# Mutations at the interface between an antibody Fv and SarZ

The target was SarZ, an HTH-type transcriptional regulator from Streptococcus: MSNRSILDERLCFTVSETHRLFNKFYQKALDEFQLTYLQYVILLVLWEEDHRHMKEELSYALSLNSNTLTPVLKRMENRGWIVRVKPRDDKRQLIIHLSNKGIESQDAVVNAVQSCGYFFSEISPESYQKTVSALSSLNQVIKSHL

The starting antibody Fv was: VH: QVQLQESGPGLVKPSETLSLTCTVSGFFIIYYLQHWVRQAPGKGLEWLGVILISGRTSYNTPFTSRLTISVDTSKNQFSLKLSSVTAADTAVYYCARANAIAFVHWGQGTLVTVSS VL: EIVLTQSPDFQSVTPKEKVTITCRASQSVESYLHWYQQKPDQSPKLLIKHASLLNSGIPSRFSGSGSGTDFTLTINSLEAEDAATYYCQQSDSKPYTFGQGTKLEIK

Predicted structure:
């Protein structure tokens, strides 16, 4: 096994472990809202992009298939975060709107998530920026080979 | 604690570029959308555009060829440049933060006059 | 582009009276219509969002109603401080647009 192969495995493991740890940390902040991390990401998209999307647009943006996304959206609607609407002119389409709760809760949810990042004050701004830059560069390399 | 503050030259000559900066505090700009809105003297409000976290922009139709909105996350600032200005571009310029669907927080506004 | 037409353009009103301002959209904006108050030389201030949701810190004498194309801002008991220009704004589709404004003055 080459030194590059060993490094690749260690890098993949490290990134995967960091992702898992962030999810665990964010879940503590999101539990008070009864949101999963994926549901939070869906809200981020809705808060940013006119708060109205077709389900297919969300599937594309999140790189998720429809079978994964549909039950997540149903749970979000049942918890009062969104409203799902089928247009009369294409019953296979599903349009996702923020509910009143979804509109009103952005500050509360974002503040809770920002509090998860408070330990980043223990990392120098220089180290933080280098880490973001390195991960961004890695993402570009991976994307160029997909 | 949320504050937005516009800054930039108050006088711009015709055909030149109007350049403004909005400095924000009390929030990180990566979590909210940043918009520009203007108001000509004695006239109504006009939405200019928005920049998304991704860097994508959406501009009001009359401005698509002249307007550039940009963000500097390290300085918690975003900027507006409007090229080839005329007297019709004289207005108070506001930066605003949207909470989801509405402009909840506004800067104080800065008057920019286009005059030779 | 969605055109918002407010009515009236101007209204002179006695304090403590009920005031109604309307906004008509050229096509449905569902409930993505918002109301702002602007006093002279001040920034706009959000009053009502999503047709009927009162923004935090806004007095309860303000209310909004409507959906689709027809919307109403109501001030149930006008106070002297409510003299201002009022704008509706839609965020259903880009470009976002504002109504032409309604100026309220005190008699």
């Amino acid at each position: 096994m080459s030194n590059r192969s060993i490094l690749d495995e260690r890098l993949c493991f490290t990134v995967s472990e960091t992702h898992r740890l962030f999810n665990k940390f964010y879940q503590k902040a999101l539990d008070e809202f009864q949101l999963t991390y994926l549901q939070y990401v869906i809200l981020l998209v809705l808060w940013e992009e006119d708060h109205r999307h077709m389900k297919e647009e969300l599937s594309y943006a999140l790189s998720l298939n429809s079978n994964t996304l549909t039950p997540v959206l149903k749970r979000m609607e049942n918890r009062g975060w969104i409203v799902r609407v089928k247009p009369r002119d294409d019953k296979r389409q599903l349009i996702i709107h923020l509910s009143n709760k979804g509109i009103e809760s952005q500050d509360a949810v974002v503040n809770a998530v920002q509090s998860c990042g408070y330990f980043f004050s223990e990392i120098s701004p220089e180290s933080y920026q280098k880490t973001v830059s390195a991960l961004s560069s890695l993402n570009q390399v991976i994307k160029s080979h997909l | 604690q949320v504050q937005l503050q516009e800054s930039g030259p108050g006088l711009v000559k015709p055909s030149e570029t109007l350049s403004l900066t909005c400095t924000v505090s009390g929030f990180f700009i990566i979590y909210y959308l940043q918009h520009w809105v203007r108001q000509a003297p004695g006239k109504g409000l006009e939405w200019l555009g928005v920049i998304l976290i991704s860097g994508r922009t959406s501009y009001n139709t009359p401005f698509t060829s002249r307007l550039t909105i940009s963000v500097d996350t390290s300085k918690n600032q975003f900027s507006l440049k409007l090229s080839s200005v005329t007297a019709a571009d004289t207005a108070v310029y506001y930066c605003a933060r949207a909470n989801a669907i509405a402009f909840v927080h506004w800067g104080q506004g800065t008057l920019v006059t286009v005059s030779s | 582009e969605i055109v918002l037409t407010q009515s009236p353009d101007f209204q002179s009103v006695t304090p403590k009276e009920k005031v109604t301002i309307t906004c008509r959209a050229s096509q449905s904006v569902e409930s993505y219509l918002h109301w702002y108050q602007q006093k002279p030389d001040q920034s706009p201030k959000l009053l009502i969002k999503h047709a009927s949701l009162l923004n935090s810190g806004i007095p309860s004498r303000f209310s909004g109603s409507g959906s689709g194309t027809d919307f109403t801002l109501t001030i149930n008991s006008l106070e002297a401080e409510d003299a201002a220009t009022y704008y509706c704004q839609q965020s259903d589709s880009k470009p976002y647009t504002f109504g032409q404004g309604t100026k309220l003055e005190i008699k």

Residues are numbered sequentially along each chain, not by an antibody scheme. Every structure and outcome here was computed, and none was measured.

The site was rich in acidic side chains. On one side lay target Glu48, Glu49 and Asp50, running from a helix into a loop, followed by His51 and Arg52. On the other, a target helix presented Glu104 and Asp107 among polar Asn100, Gln106 and Gln114 and nonpolar Ile103 and Val110. Each variant was built on and compared with the reference, the best design up to that point, initially the starting Fv.

## Heavy-chain glycine in place of Arg56 and serine in place of Arg97

Heavy-chain Arg56 formed a salt bridge with target Glu49, as Arg97 did with target Asp107. With glycine and serine there, predicted affinity fell sharply, and no reliable pose emerged. Removing positive charge beside an acidic surface was probably costly, though the share of each mutation could not be separated.

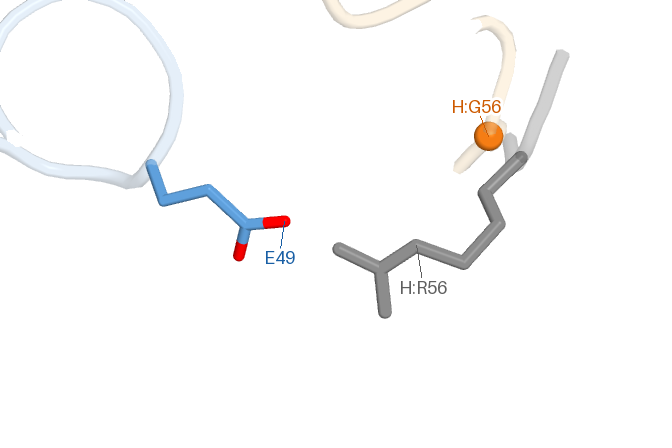
Heavy-chain glycine in place of Arg56, overlaid on the reference pose near target Glu49, with old side chains gray, new ones orange and target residues blue. Only one of the repeated predictions is pictured each time, with dashes for its possible hydrogen bonds; only those that persist from model to model count as bonds in the text.

## Heavy-chain alanine in place of Asn99 and threonine in place of Ala100

In CDR-H3, Asn99 hydrogen-bonded to target Asp107, and the backbone of Ala100 to target Gln106. Predicted binding was greatly reduced by this pair of mutations. The variant could not be placed with confidence. Alanine lacks asparagine's amide, and branched threonine may have crowded the helix.

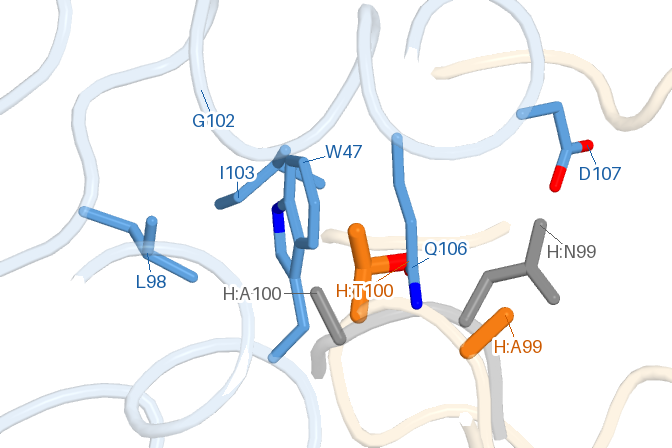
Heavy-chain alanine in place of Asn99 and threonine in place of Ala100, near target Ile103, Gln106 and Asp107.

## Heavy-chain arginine in place of Tyr32 and tyrosine in place of Leu52

Heavy-chain Tyr32, in CDR-H1, lay against target Gln106 and Val110 and hydrogen-bonded to Asp107, while Leu52, in CDR-H2, touched target Glu48 and Glu49. Replacing both left predicted binding about unchanged, and the reference stayed.

The Fv adopted a different pose, in which Arg32 had no lasting contact and Tyr52 rested on target Glu49 and hydrogen-bonded to Asp50. Gains may have offset losses, so neither mutation could be called neutral alone.

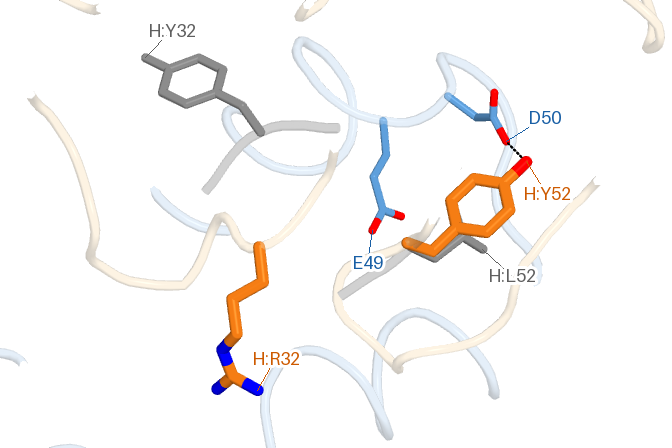
Heavy-chain arginine in place of Tyr32 and tyrosine in place of Leu52, with the reference overlaid on the new pose near target Glu49 and Asp50.

## Light-chain leucine in place of Tyr32 and glutamine in place of His50

Light-chain Tyr32 touched target His51 and His97, hydrogen-bonding to the latter. Light-chain His50 hydrogen-bonded to target Asn100 and leaned on Ile103. Predicted affinity fell steeply when both were exchanged. The pose was uncertain, but the original rings may have supplied flat surfaces and well-placed polar groups that the replacements could not match.

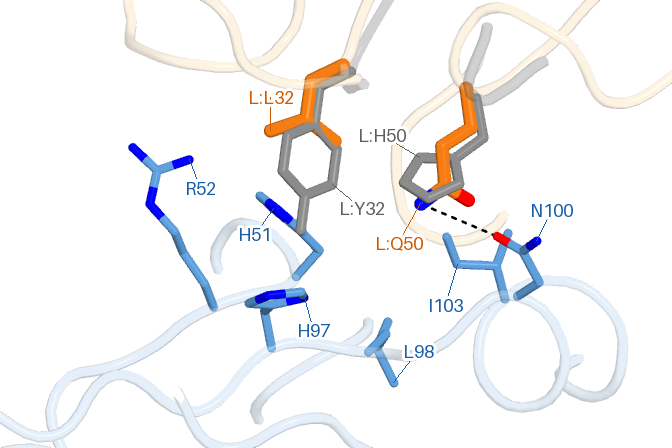
Light-chain leucine in place of Tyr32 and glutamine in place of His50, near target His51, His97, Asn100 and Ile103.

## Light-chain asparagine in place of Ser91

Ser91, in CDR-L3, only grazed target His51. Asparagine there greatly reduced predicted binding and left no dependable pose. So faint a contact did not explain the loss, though the larger side chain may have lacked room.

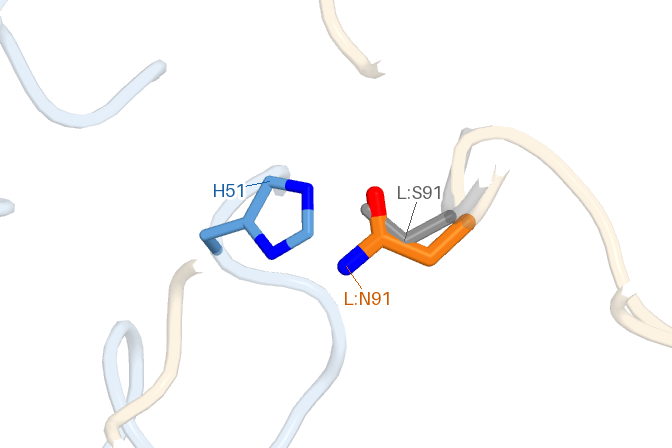
Light-chain asparagine in place of Ser91, overlaid on the reference pose beside target His51.

## Heavy-chain aspartate in place of Tyr32 and tryptophan in place of Leu33

Heavy-chain Tyr32 met target Gln106, Asp107 and Val110, and its neighbor Leu33 rested on target Glu48. This variant showed a large fall in predicted affinity, and its placement was unresolved. Aspartate could have been repelled by target Asp107, tryptophan could have been too bulky, or both.

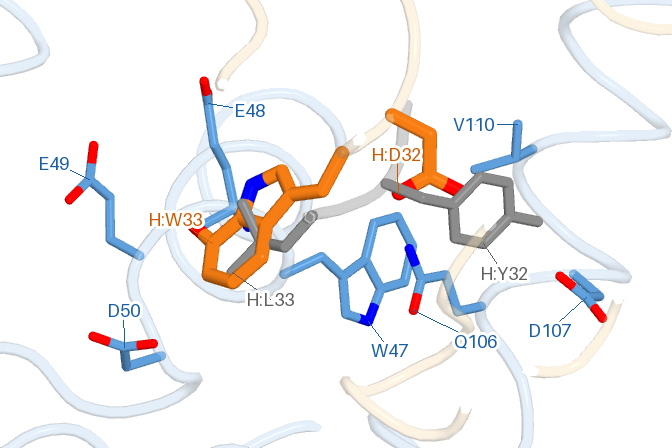
Heavy-chain aspartate in place of Tyr32 and tryptophan in place of Leu33, near target Glu48, Gln106, Asp107 and Val110.

## Heavy-chain serine in place of Leu33 and aspartate in place of Asn99

Heavy-chain Leu33 touched target Glu48, and heavy-chain Asn99 hydrogen-bonded to target Asp107. Predicted binding was reduced with serine and aspartate in these positions. No trustworthy pose resulted. One plausible cause was an acid facing Asp107 where a hydrogen-bond donor had been, although serine also offered less surface than leucine.

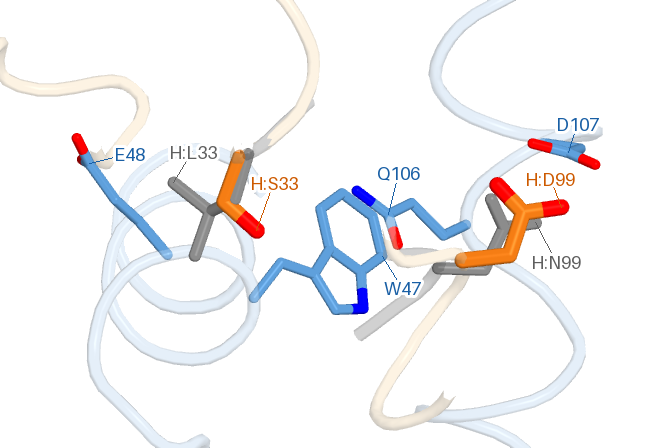
Heavy-chain serine in place of Leu33 and aspartate in place of Asn99, overlaid on the reference pose near target Glu48 and Asp107.

## Heavy-chain asparagine in place of Arg97 and glutamine in place of Ile101

Within CDR-H3, Arg97 paired with target Asp107, and Ile101 sat against target His51 and Ile103. With neutral amides at both positions, predicted affinity fell. The new contacts could not be established, but losing the salt bridge may have contributed.

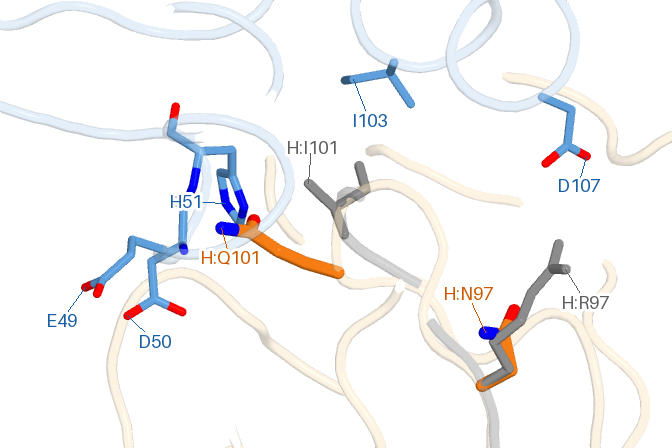
Heavy-chain asparagine in place of Arg97 and glutamine in place of Ile101, overlaid on the reference pose near target His51, Ile103 and Asp107.

## Heavy-chain arginine in place of Ile101

Here heavy-chain Ile101, which touched target His51 and Ile103, was changed alone. Predicted affinity rose sharply, and this variant became the reference.

The pose shifted. Arg101 lay along target Glu48, Glu49 and Asp50, hydrogen-bonded to the Glu49 backbone, and made a backbone-to-backbone hydrogen bond with Trp47. A long, positive side chain probably suited this acidic loop. Elsewhere, the heavy-chain Phe28 backbone bonded to target Gln114, heavy-chain Ser74 reached target Pro125, and light-chain Leu53 met target Ile103. Heavy-chain Leu52 and Arg56 lost hold of target Glu49, and heavy-chain Tyr31 lost its backbone bond to target Gln106.

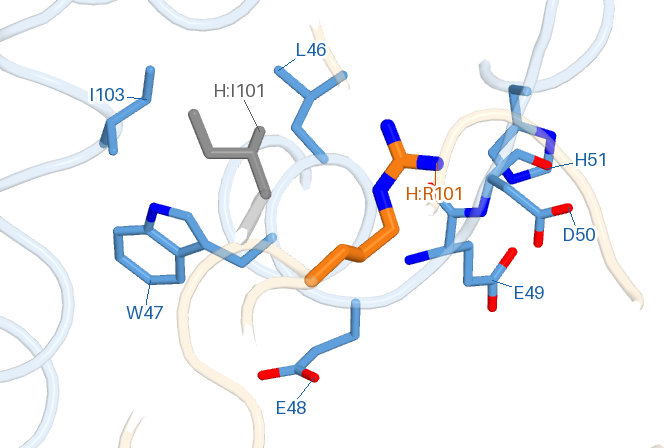
Heavy-chain arginine in place of Ile101, among target Trp47, Glu48, Glu49, Asp50, His51 and Ile103.

## Heavy-chain serine in place of Tyr31

Heavy-chain Tyr31 lay against target Val110 and Gln114. With serine, predicted binding was essentially unchanged, and the mutation was not kept. Ser31 hydrogen-bonded to Gln114, perhaps compensating for the missing ring. The salt bridge between light-chain Asp92 and target Arg52 also disappeared.

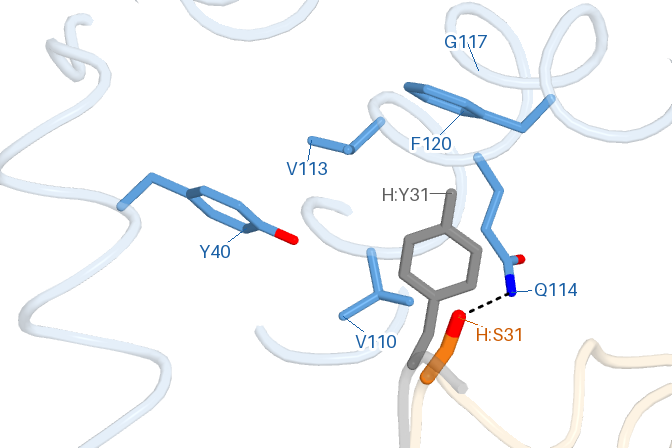
Heavy-chain serine in place of Tyr31, near target Val110, Val113 and Gln114.

## Heavy-chain leucine in place of Arg97

Heavy-chain Arg97 still formed its salt bridge with target Asp107. Leucine brought a steep fall in predicted affinity, with no credible pose. Earlier variants had replaced Arg97 alongside other residues. This one isolated it and suggested that the charge pair was an anchor.

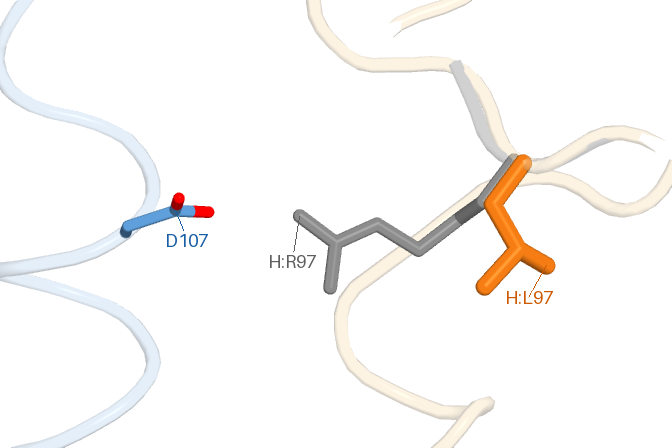
Heavy-chain leucine in place of Arg97, overlaid on the reference pose beside target Asp107.

## Heavy-chain tyrosine in place of Arg101

Heavy-chain Arg101 contacted the target from Trp47 through Asp50. Predicted binding was greatly reduced by tyrosine. The ring nevertheless touched target Glu48 through His51, and Tyr101 hydrogen-bonded to the Glu48 backbone. Light-chain Tyr32 gained contact with target His51, while light-chain Leu53 lost target Ile103. Since isoleucine and tyrosine both trailed arginine, positive charge probably mattered more here than filling space.

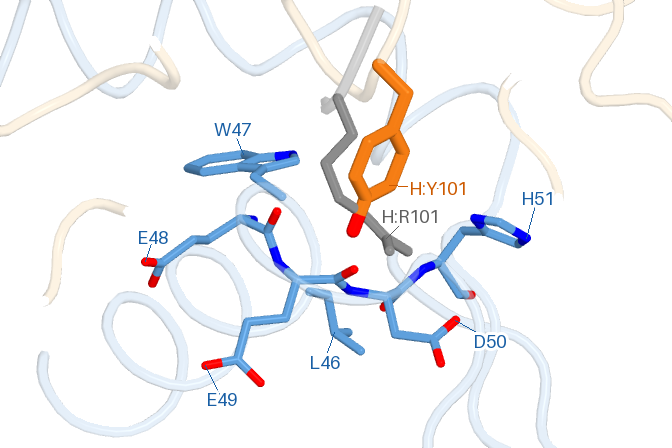
Heavy-chain tyrosine in place of Arg101, beside target Trp47, Glu48, Glu49, Asp50 and His51.

## Heavy-chain asparagine in place of Leu33 and methionine in place of Ile53

In the reference, heavy-chain Leu33 touched target Glu48, while Ile53, in CDR-H2, had no consistent contact. Together the mutations improved predicted binding, and both were carried into a new reference.

Asn33 hydrogen-bonded to the target Glu48 backbone, and Met53 settled against target Trp47 and Glu48. Heavy-chain Ser54 also gained hydrogen bonds to Glu48, and heavy-chain Tyr31 recovered its backbone bond to target Gln106. Heavy-chain Arg101 no longer rested on target Glu49, and light-chain Asp92 lost its bridge to target Arg52. The amide and the flexible nonpolar chain may have fitted this helix end better, but neither could be credited separately.

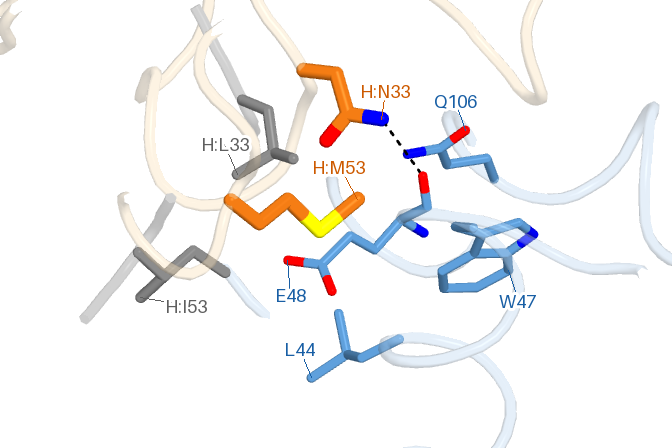
Heavy-chain asparagine in place of Leu33 and methionine in place of Ile53, near target Leu44, Trp47, Glu48 and Gln106.

## Heavy-chain tryptophan in place of Tyr32

Heavy-chain Tyr32 rested on target Gln106 and Val110 and hydrogen-bonded to Asp107. With tryptophan, predicted affinity fell a long way.

Trp32 touched the same residues without the hydrogen bond. The backbone bonds from heavy-chain Tyr31 and Ser54 were lost, heavy-chain Met53 moved from target Trp47 to Leu44, and heavy-chain Arg101 regained target Glu49. The missing hydroxyl and larger ring probably disturbed this pose. Tyrosine's loss had been tolerated only with a second mutation and a different pose.

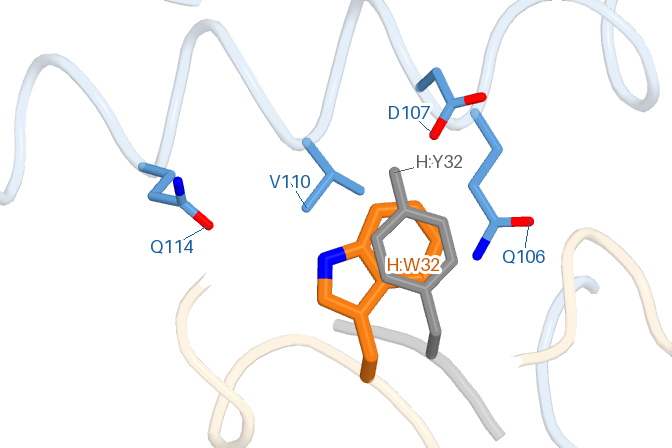
Heavy-chain tryptophan in place of Tyr32, near target Gln106, Asp107, Val110 and Gln114.

## The resulting Fv and the preferences of SarZ

The best design carried heavy-chain Asn33, Met53 and Arg101, with a confidently modelled interface and predicted binding greatly improved over the start: VH: QVQLQESGPGLVKPSETLSLTCTVSGFFIIYYNQHWVRQAPGKGLEWLGVILMSGRTSYNTPFTSRLTISVDTSKNQFSLKLSSVTAADTAVYYCARANARAFVHWGQGTLVTVSS VL: EIVLTQSPDFQSVTPKEKVTITCRASQSVESYLHWYQQKPDQSPKLLIKHASLLNSGIPSRFSGSGSGTDFTLTINSLEAEDAATYYCQQSDSKPYTFGQGTKLEIK

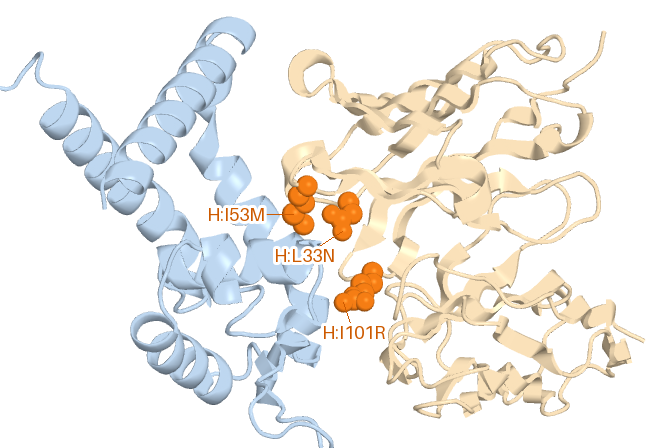
The whole final complex, with the target pale blue, the Fv pale orange and side chains that differ from the start as orange spheres.

The predictions favored positive side chains facing the target's acids, most clearly heavy-chain Arg97 and Arg101, which in the final model formed salt bridges with target Asp107 and Asp50, respectively. Heavy-chain Arg56 and light-chain Lys49 and Lys94 paired with target Glu48, Glu104 and Glu49 in that order, though none was tested alone.

Around target Asp107, the predictions favored hydrogen bonding from heavy-chain Tyr32 and, less certainly, Asn99. Near target Trp47 and Glu48, they favored an amide at heavy-chain position 33 together with a flexible nonpolar side chain at 53. Heavy-chain position 31 accepted tyrosine or serine, while the light chain did best keeping small Ser91 and the ring pair Tyr32 and His50.

The changes to avoid, by these predictions, were removing the charge at heavy-chain 97 or 101, putting tryptophan at heavy-chain 32 or asparagine at light-chain 91, and probably placing an acid opposite target Asp107.